A tryptophan on one helix of the bacterial proteic killer suppression protein is the landmark of this site, and all three binding loops (CDRs) of the starting nanobody touch it.

Target sequence: MELRFKNSKIKKQCEDPKRAQRDFGLRMGTVLTQRVAELWAATCLLDIKFISAARLHRLKGDRKYQYAVDLVNPYRLVFEPLLQDGVEIWDLDRIDIIRIEQVVNYHGK

Starting nanobody: QLQLVESGGGLVQAGGSMRLSCAASRNIAGLIMGWHRQAPGKQRELVAKIFNRLTSYADSVKGRFTISRDNTKNTVYLQMNSLKVEDTAVYYCAAQLSLLSFDYWGQGTQVTVSS

Co-folded model of the target and the binder:
């Protein structure tokens, strides 16, 4: 997919495995690099749904226009789809541009 | 160092099929692999990419070309079906260590599609 980034910090963390490992440690940096490579190589967001380890899910509340994939529990990678005209947020097979937002810590489920 | 060697190019009639191979000198598991092409007088363009089971294609080849790999042979393939004259180009295999750029390139193999 086409990848965009909220800011230069998250862009460098996603693009450079050494920066990812420096900022998040070996295990989480490695998983982040793998998730980003998956997002890059996929045709559309539907392809990510079939990666069981990624656990693609839509966020709720203030982030209802965003999706997340799992990193190392309880951390997730949050991104926002860029919807072209006539594309709904649930049209996973038609989402092919995303903006990576941040790594977040979610407690609970 | 990673070395990439393409093979399988040649002359084919429009509507025909051809399979390109890219042999890697070492393990390619965990790398993003891709095929690029450069037609005469044009810029090199990404045709297809693969990471694990994930694939994507340029719009011009979608539904006609299939990228695949065999990690036991360290080989990447491009199956090209329903070939058109506009598919005539030098085809390059490439590997990407990071999202910054493709870092390793083969020498290319010529594909010529005749009408």
């Amino acid at each position: 997919m086409e990848l965009r980034f909220k800011n230069s910090k998250i862009k460098k963390q996603c693009e450079d495995p050494k920066r990812a490992q420096r900022d998040f440690g070996l295990r989480m940096g490695t998983v982040l690099t793998q998730r980003v490579a998956e997002l890059w190589a996929a045709t559309c967001l539907l392809d990510i749904k079939f990666i069981s380890a990624a656990r693609l899910h839509r966020l709720k509340g203030d982030r209802k226009y965003q999706y997340a994939v799992d990193l190392v529990n309880p951390y997730r990678l949050v991104f926002e789809p860029l919807l072209q005209d006539g594309v709904e947020i649930w049209d996973l097979d038609r989402i092919d541009i995303i903006r990576i937002e941040q790594v977040v810590n979610y407690h609970g489920k | 160092q990673l070395q990439l060697v393409e093979s399988g190019g040649g002359l084919v009639q429009a509507g025909g099929s051809m399979r390109l191979s890219c042999a890697a000198s070492r393990n390619i598991a965990g790398l993003i692999m891709g095929w690029h092409r450069q037609a005469p007088g044009k810029q090199r363009e990404l045709v297809a990419k693969i990471f694990n089971r994930l694939t994507s294609y340029a719009d011009s080849v979608k539904g006609r070309f299939t990228i695949s790999r065999d990690n036991t042979k360290n080989t990447v393939y491009l199956q090209m079906n329903s070939l058109k004259v506009e598919d005539t180009a030098v085809y390059y295999c490439a590997a990407q260590l990071s999202l910054l750029s493709f870092d390793y390139w083969g020498q290319g193999t010529q594909v010529t599609v005749s009408s």

Every structure and binding effect here is computed rather than measured. Numbering is sequential along each chain, not by an antibody scheme.

The tryptophan is the target's Trp40. The binder's CDR1 meets it together with target Ala37, CDR2 extends over target Ala41 and Thr43, and CDR3 reaches target Glu15. Each trial replaces binder residues in the running best, initially the starting design.

## Trial 1

In CDR2, Phe51 rests on target Gln34, Ala37 and Glu38, and Leu54 on target Glu38, Ala41, Ala42, Asp47 and Ile51. What happens with isoleucine in place of Phe51 and phenylalanine in place of Leu54?

Predicted binding is far weaker, and the starting design stays. No reliable pose emerges. Losing a flat ring at 51 or adding bulk at 54 could each spoil the fit.

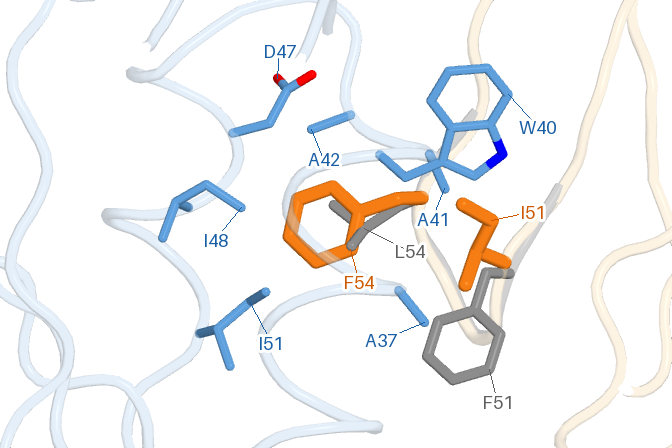
Binder Ile51 and Phe54 near target Ala37, Ala41 and Ile51, with old side chains gray, new ones orange and target residues blue. In every panel, a dashed line is a polar contact in that particular model; some don't hold up in repeat predictions, and the text doesn't count them.

## Trial 2

Ser98 in CDR3 only grazes target Glu15. How does tryptophan in place of Ser98 fare?

By the model, this variant is much less likely to bind, and it is dropped. Its placement is uncertain, but the loop may lack room for so large a ring.

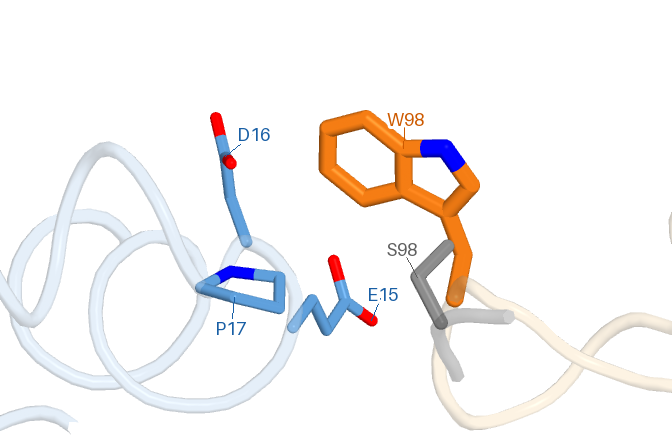
Tryptophan in place of Ser98, with target Glu15, Asp16 and Pro17.

## Trial 3

In CDR2, Lys49 lies against target Trp40 and Ala41 and hydrogen-bonds to the Trp40 backbone. Binder Ser56 bonds to the backbone of target Ala41 and touches target Thr43. What about methionine in place of both?

Computed binding goes down steeply, so both originals stay. The model finds no convincing pose. Methionine's side chain cannot donate a hydrogen bond, a plausible cost at either position.

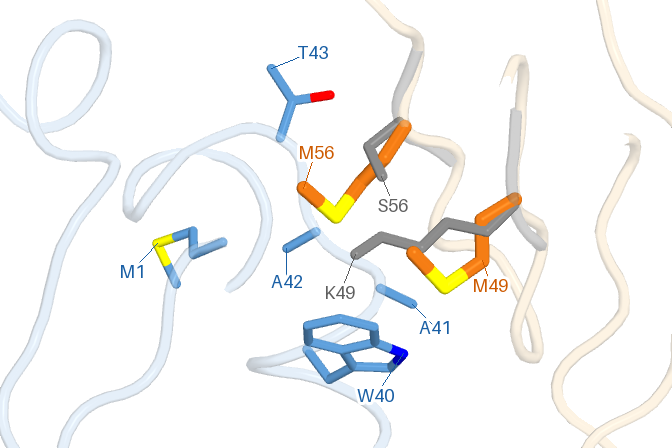
Binder Met49 and Met56 overlaid on the earlier pose, with target Trp40, Ala41 and Thr43.

## Trial 4

Neither Gly30 in CDR1 nor Phe102 in CDR3 touches the target consistently. What follows from threonine in place of Gly30 and tryptophan in place of Phe102?

The variant is predicted to bind better and becomes the running best. Neither new residue makes a lasting contact, but binder Ser98 now meets target Pro17, and binder Leu100 meets target Asp16. One or both replacements may shift how CDR3 sits.

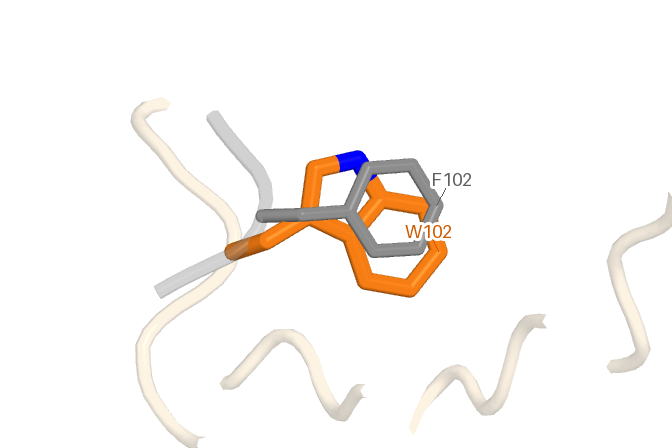
Tryptophan in place of Phe102, with no target residue near enough to draw.

## Trial 5

In CDR2, Ile50 brushes target Ala41, while Ser56 bonds to that alanine through both backbone and side chain and touches target Thr43. What do phenylalanine in place of Ile50 and leucine in place of Ser56 do?

They make predicted binding much weaker and are discarded. No dependable structure results, leaving the lost hydroxyl and the added bulk as possible causes.

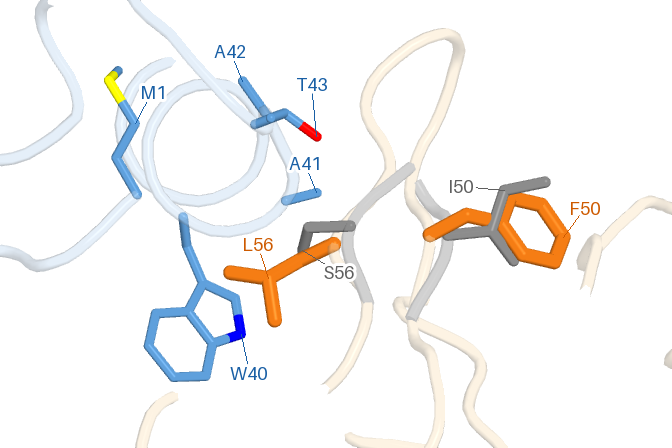
Binder Phe50 and Leu56 overlaid on the earlier pose, with target Ala41 and Thr43.

## Trial 6

Ser56 still sits against target Ala41 and Thr43. What is the effect of glutamine in place of Ser56 alone?

The design is predicted to bind far worse, so serine remains. Glutamine merely skims target Met1 and Trp40 through Thr43, without serine's hydrogen bonds. Binder Thr55 also loses its backbone pairing with target Thr43, and binder Phe51 leaves target Gln34. Although polar, the longer side chain probably holds the two backbones apart.

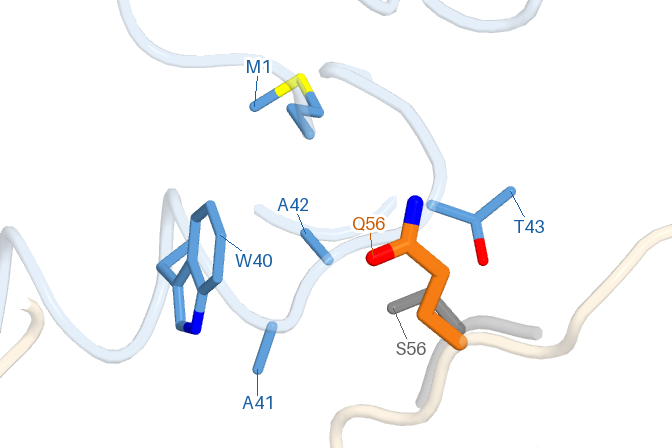
Glutamine in place of Ser56, with target Met1 and Trp40 through Thr43.

## Trial 7

In CDR2, Lys49 contacts target Trp40 and Ala41, and Leu54 nestles among target Glu38, Ala41, Ala42, Asp47 and Ile51. How about phenylalanine in place of Lys49 and threonine in place of Leu54?

Binding becomes far less likely, by the model, and the running best is unchanged. The variant cannot be placed with confidence. A rigid ring may not fit where lysine bends, or threonine may underfill leucine's niche.

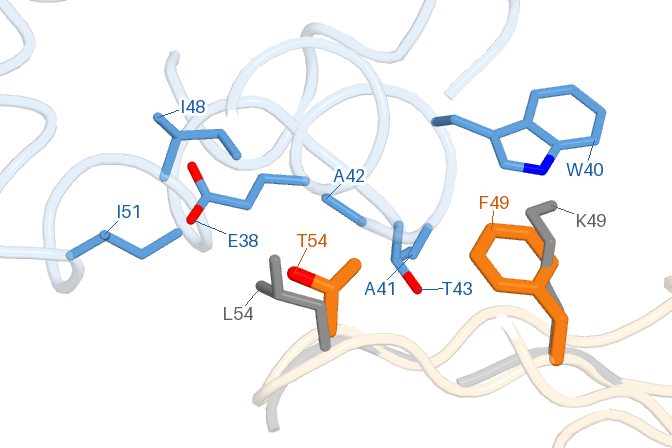
Binder Phe49 and Thr54 overlaid on the earlier pose, with target Trp40, Ala41 and Ile51.

## Trial 8

Ala29 in CDR1 has no regular target partner, and Ser98 in CDR3 leans on target Pro17. What comes of threonine in place of Ala29 and glycine in place of Ser98?

Computed binding goes up, and both are carried forward. Thr29 makes no stable contact, and Gly98 only brushes target Glu15 and Pro17. However, binder Leu99 gains a backbone-to-backbone hydrogen bond with target Glu15. Glycine's freedom may let the loop reach that bond, though Thr29 could contribute too.

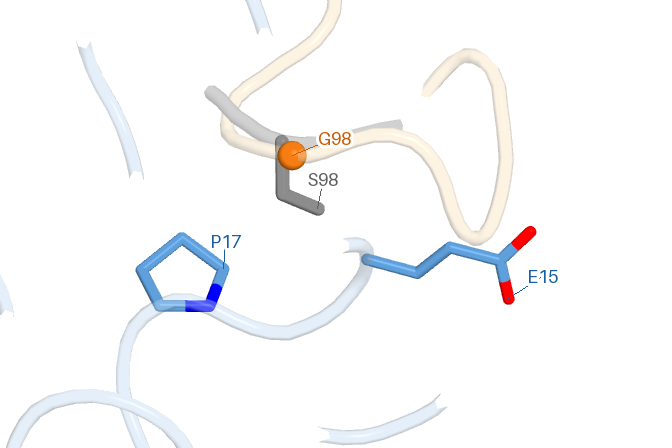
Glycine in place of Ser98, with target Glu15 and Pro17.

## Trial 9

Thr29 in CDR1 lacks a steady partner, whereas Leu54 in CDR2 fills the niche by target Ala41, Ala42 and Ile51. What happens with isoleucine in place of Thr29 and phenylalanine in place of Leu54?

Predicted binding is far weaker, and neither is kept. There is no trustworthy pose. Both variants carrying Phe54 fare badly, suggesting that the ring crowds the niche, but neither tests it alone.

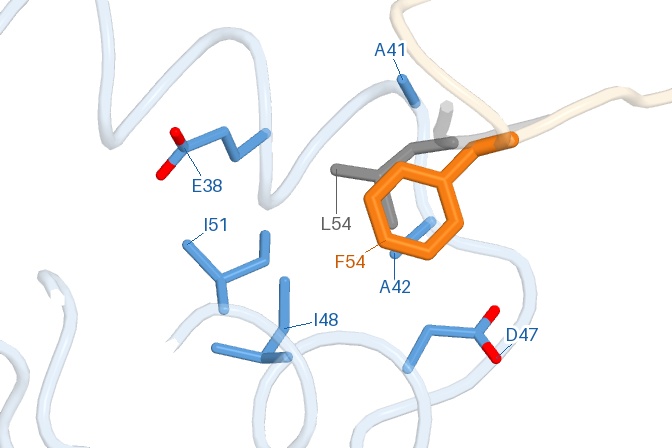
Phenylalanine in place of Leu54, with target Ala41, Ala42, Asp47 and Ile51.

## Trial 10

Leu99 in CDR3 presses against target Glu15, Val36 and Trp40 while bonding to the Glu15 backbone. How does tyrosine in place of Leu99 compare?

Computed binding goes down sharply, so leucine stays. The model settles on no clear arrangement. This largely nonpolar spot probably suits a compact, branched side chain better than a long ring with a polar tip.

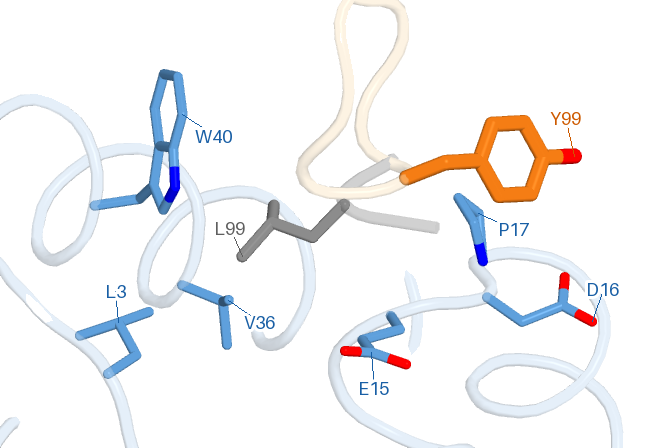
Tyrosine in place of Leu99, with target Glu15, Val36 and Trp40.

## Trial 11

In CDR3, Leu99 spans target Glu15, Val36 and Trp40, while Trp102 has no consistent contact. What does glycine in place of each do?

The variant is much less likely to bind, by the model, and is set aside. Its pose is unresolved. Removing leucine plausibly empties a hydrophobic contact, and two more glycines may leave the loop too loose.

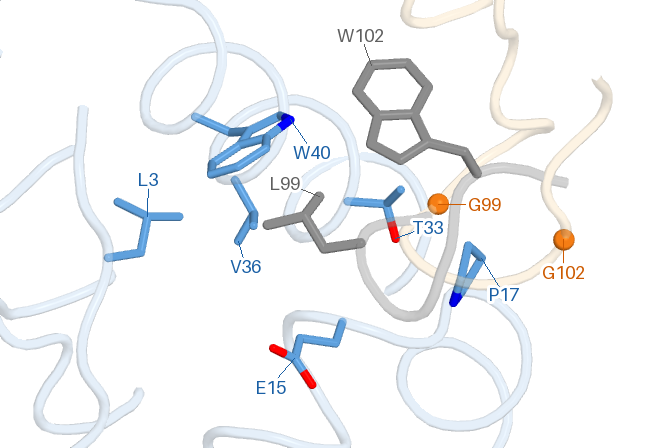
Binder Gly99 and Gly102 overlaid on the earlier pose, with target Glu15, Val36 and Trp40.

## Trial 12

Ile32 in CDR1 touches target Ala37 and Trp40, and Phe51 in CDR2 covers target Gln34, Ala37 and Glu38. What about proline in place of Ile32 and tyrosine in place of Phe51?

Predicted binding is weaker, and the running best stands. Tyr51 keeps the same partners, but Pro32 retains only target Trp40. Binder Gln96 trades its hydrogen bond to that tryptophan for simple contact, and binder Trp102 now touches it too. Binder Lys49 and Leu99 no longer nestle against target Ala41 and Glu15, respectively. Proline may disturb the surrounding fit, though tyrosine cannot be cleared.

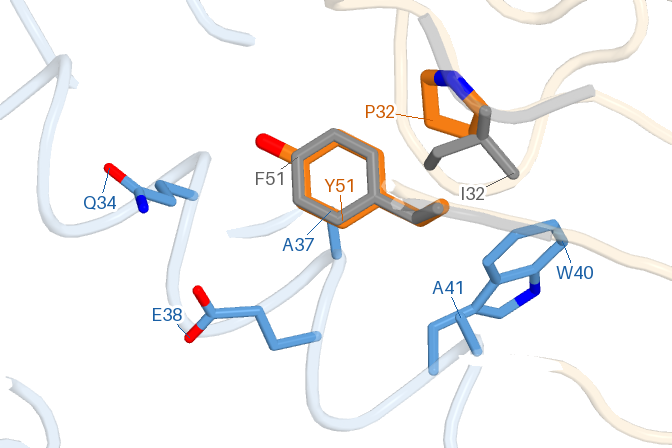
Binder Pro32 and Tyr51, with target Gln34, Ala37, Glu38 and Trp40.

## Trial 13

Lys49 and Ser56 in CDR2 hydrogen-bond to the target backbone at Trp40 and Ala41, respectively. What follows from leucine in place of Lys49 and isoleucine in place of Ser56?

This design is predicted to bind much worse and is dropped. No credible pose appears. As with the methionines, nonpolar side chains probably cannot make up for the lost hydrogen bonds.

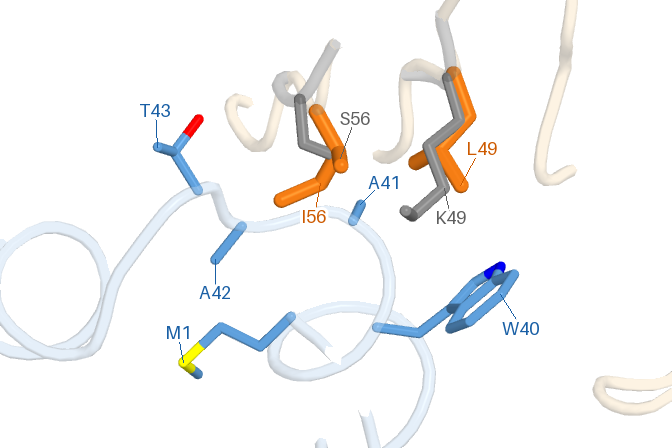
Binder Leu49 and Ile56 overlaid on the earlier pose, with target Trp40, Ala41 and Thr43.

## Trial 14

Ser101 in CDR3 makes no lasting contact with the target. What is the effect of glycine in place of Ser101?

Predicted binding is stronger, giving a new running best. Gly101 has no steady contact either, but binder Leu97 now meets target Pro17 and binder Trp102 meets target Trp40, while binder Gln96 loses its bond to Trp40. The benefit seems indirect, with a more pliable loop bringing nonpolar neighbours onto the target.

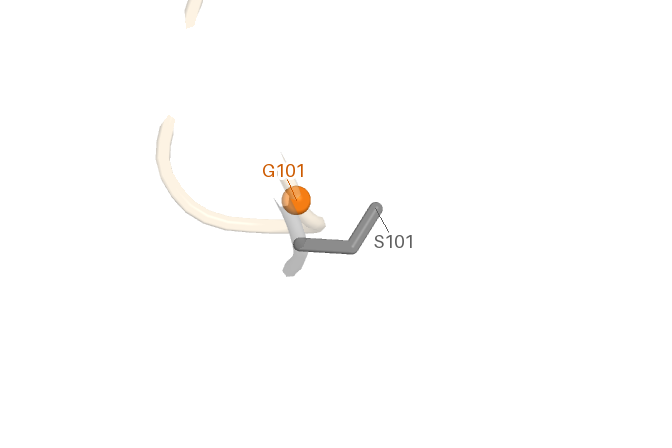
Glycine in place of Ser101, with no target residue near enough to draw.

## Trial 15

Thr29 in CDR1 still lacks a regular partner, and Trp102 in CDR3 rests on target Trp40. How do glycine in place of Thr29 and phenylalanine in place of Trp102 fare?

Computed binding goes down, so neither is adopted. Phe102 still touches target Trp40 and Gly29 gains nothing, so the contacts do not explain the drop. A smaller ring or a looser CDR1 might.

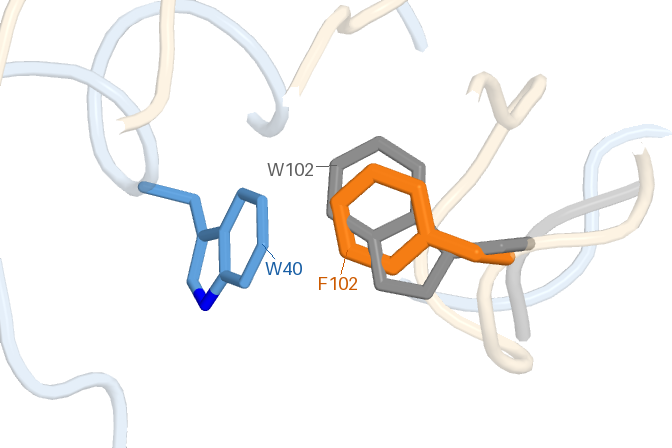
Phenylalanine in place of Trp102, with target Trp40.

## Trial 16

In CDR2, Phe51 lies across target Gln34, Ala37 and Glu38, while Asn52 has no stable contact. What comes of methionine in place of Phe51 and phenylalanine in place of Asn52?

By the model, binding is far less likely, and both are rejected. The variant has no well-defined pose. A ring at 52 may be unable to substitute for one at 51, or losing asparagine may distort the loop.

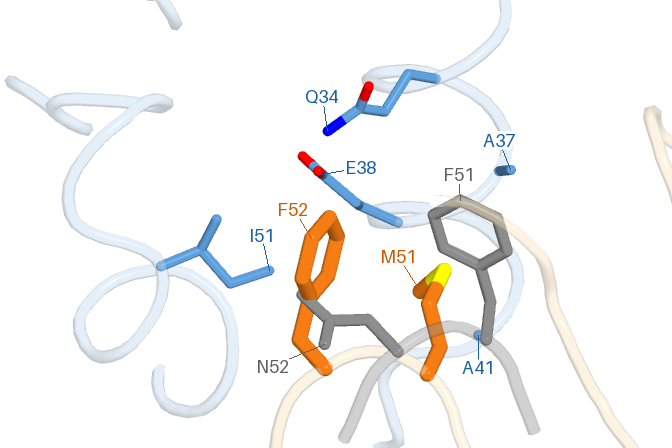
Binder Met51 and Phe52, with target Gln34, Ala37 and Glu38.

## What the target wants

The overall best is the design from trial 14, which carries Thr29, Thr30, Gly98, Gly101 and Trp102 and is predicted to bind far better than the start.

Final nanobody: QLQLVESGGGLVQAGGSMRLSCAASRNITTLIMGWHRQAPGKQRELVAKIFNRLTSYADSVKGRFTISRDNTKNTVYLQMNSLKVEDTAVYYCAAQLGLLGWDYWGQGTQVTVSS

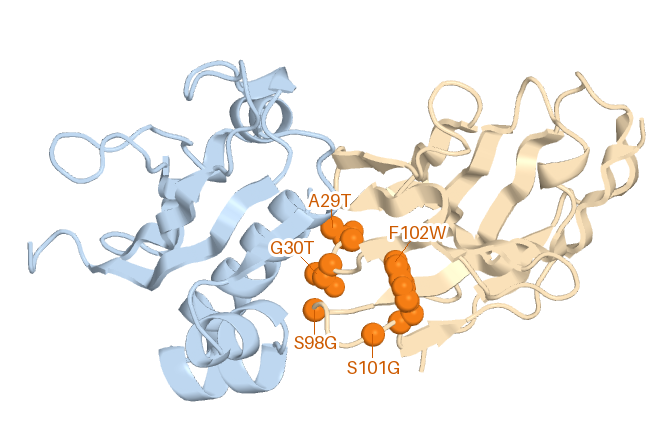
The final complex, with the target pale blue, the binder pale orange and side chains that differ from the start as orange spheres.

The predictions favor surrounding target Trp40 with binder Ile32, framework Leu46, Lys49, Leu99 and Trp102. In CDR2, they favor a small hydrogen-bonding serine at 56, which with binder Thr55 pairs against the target backbone at Ala41 and Thr43. They also favor keeping a hydrogen-bond donor at 49, an aromatic ring at 51 and leucine at 54, although that evidence comes from paired replacements. Binder Arg53 extends the interface to target Phe50 and Ile51.

In CDR3, the predictions favor leucine at 99, flanked by glycine at 101 and probably 98, where flexibility appears to help neighbours reach the target. They argue against large rings at 98 or 99, longer side chains at 56, and trading hydrogen bonds to the target backbone for nonpolar bulk.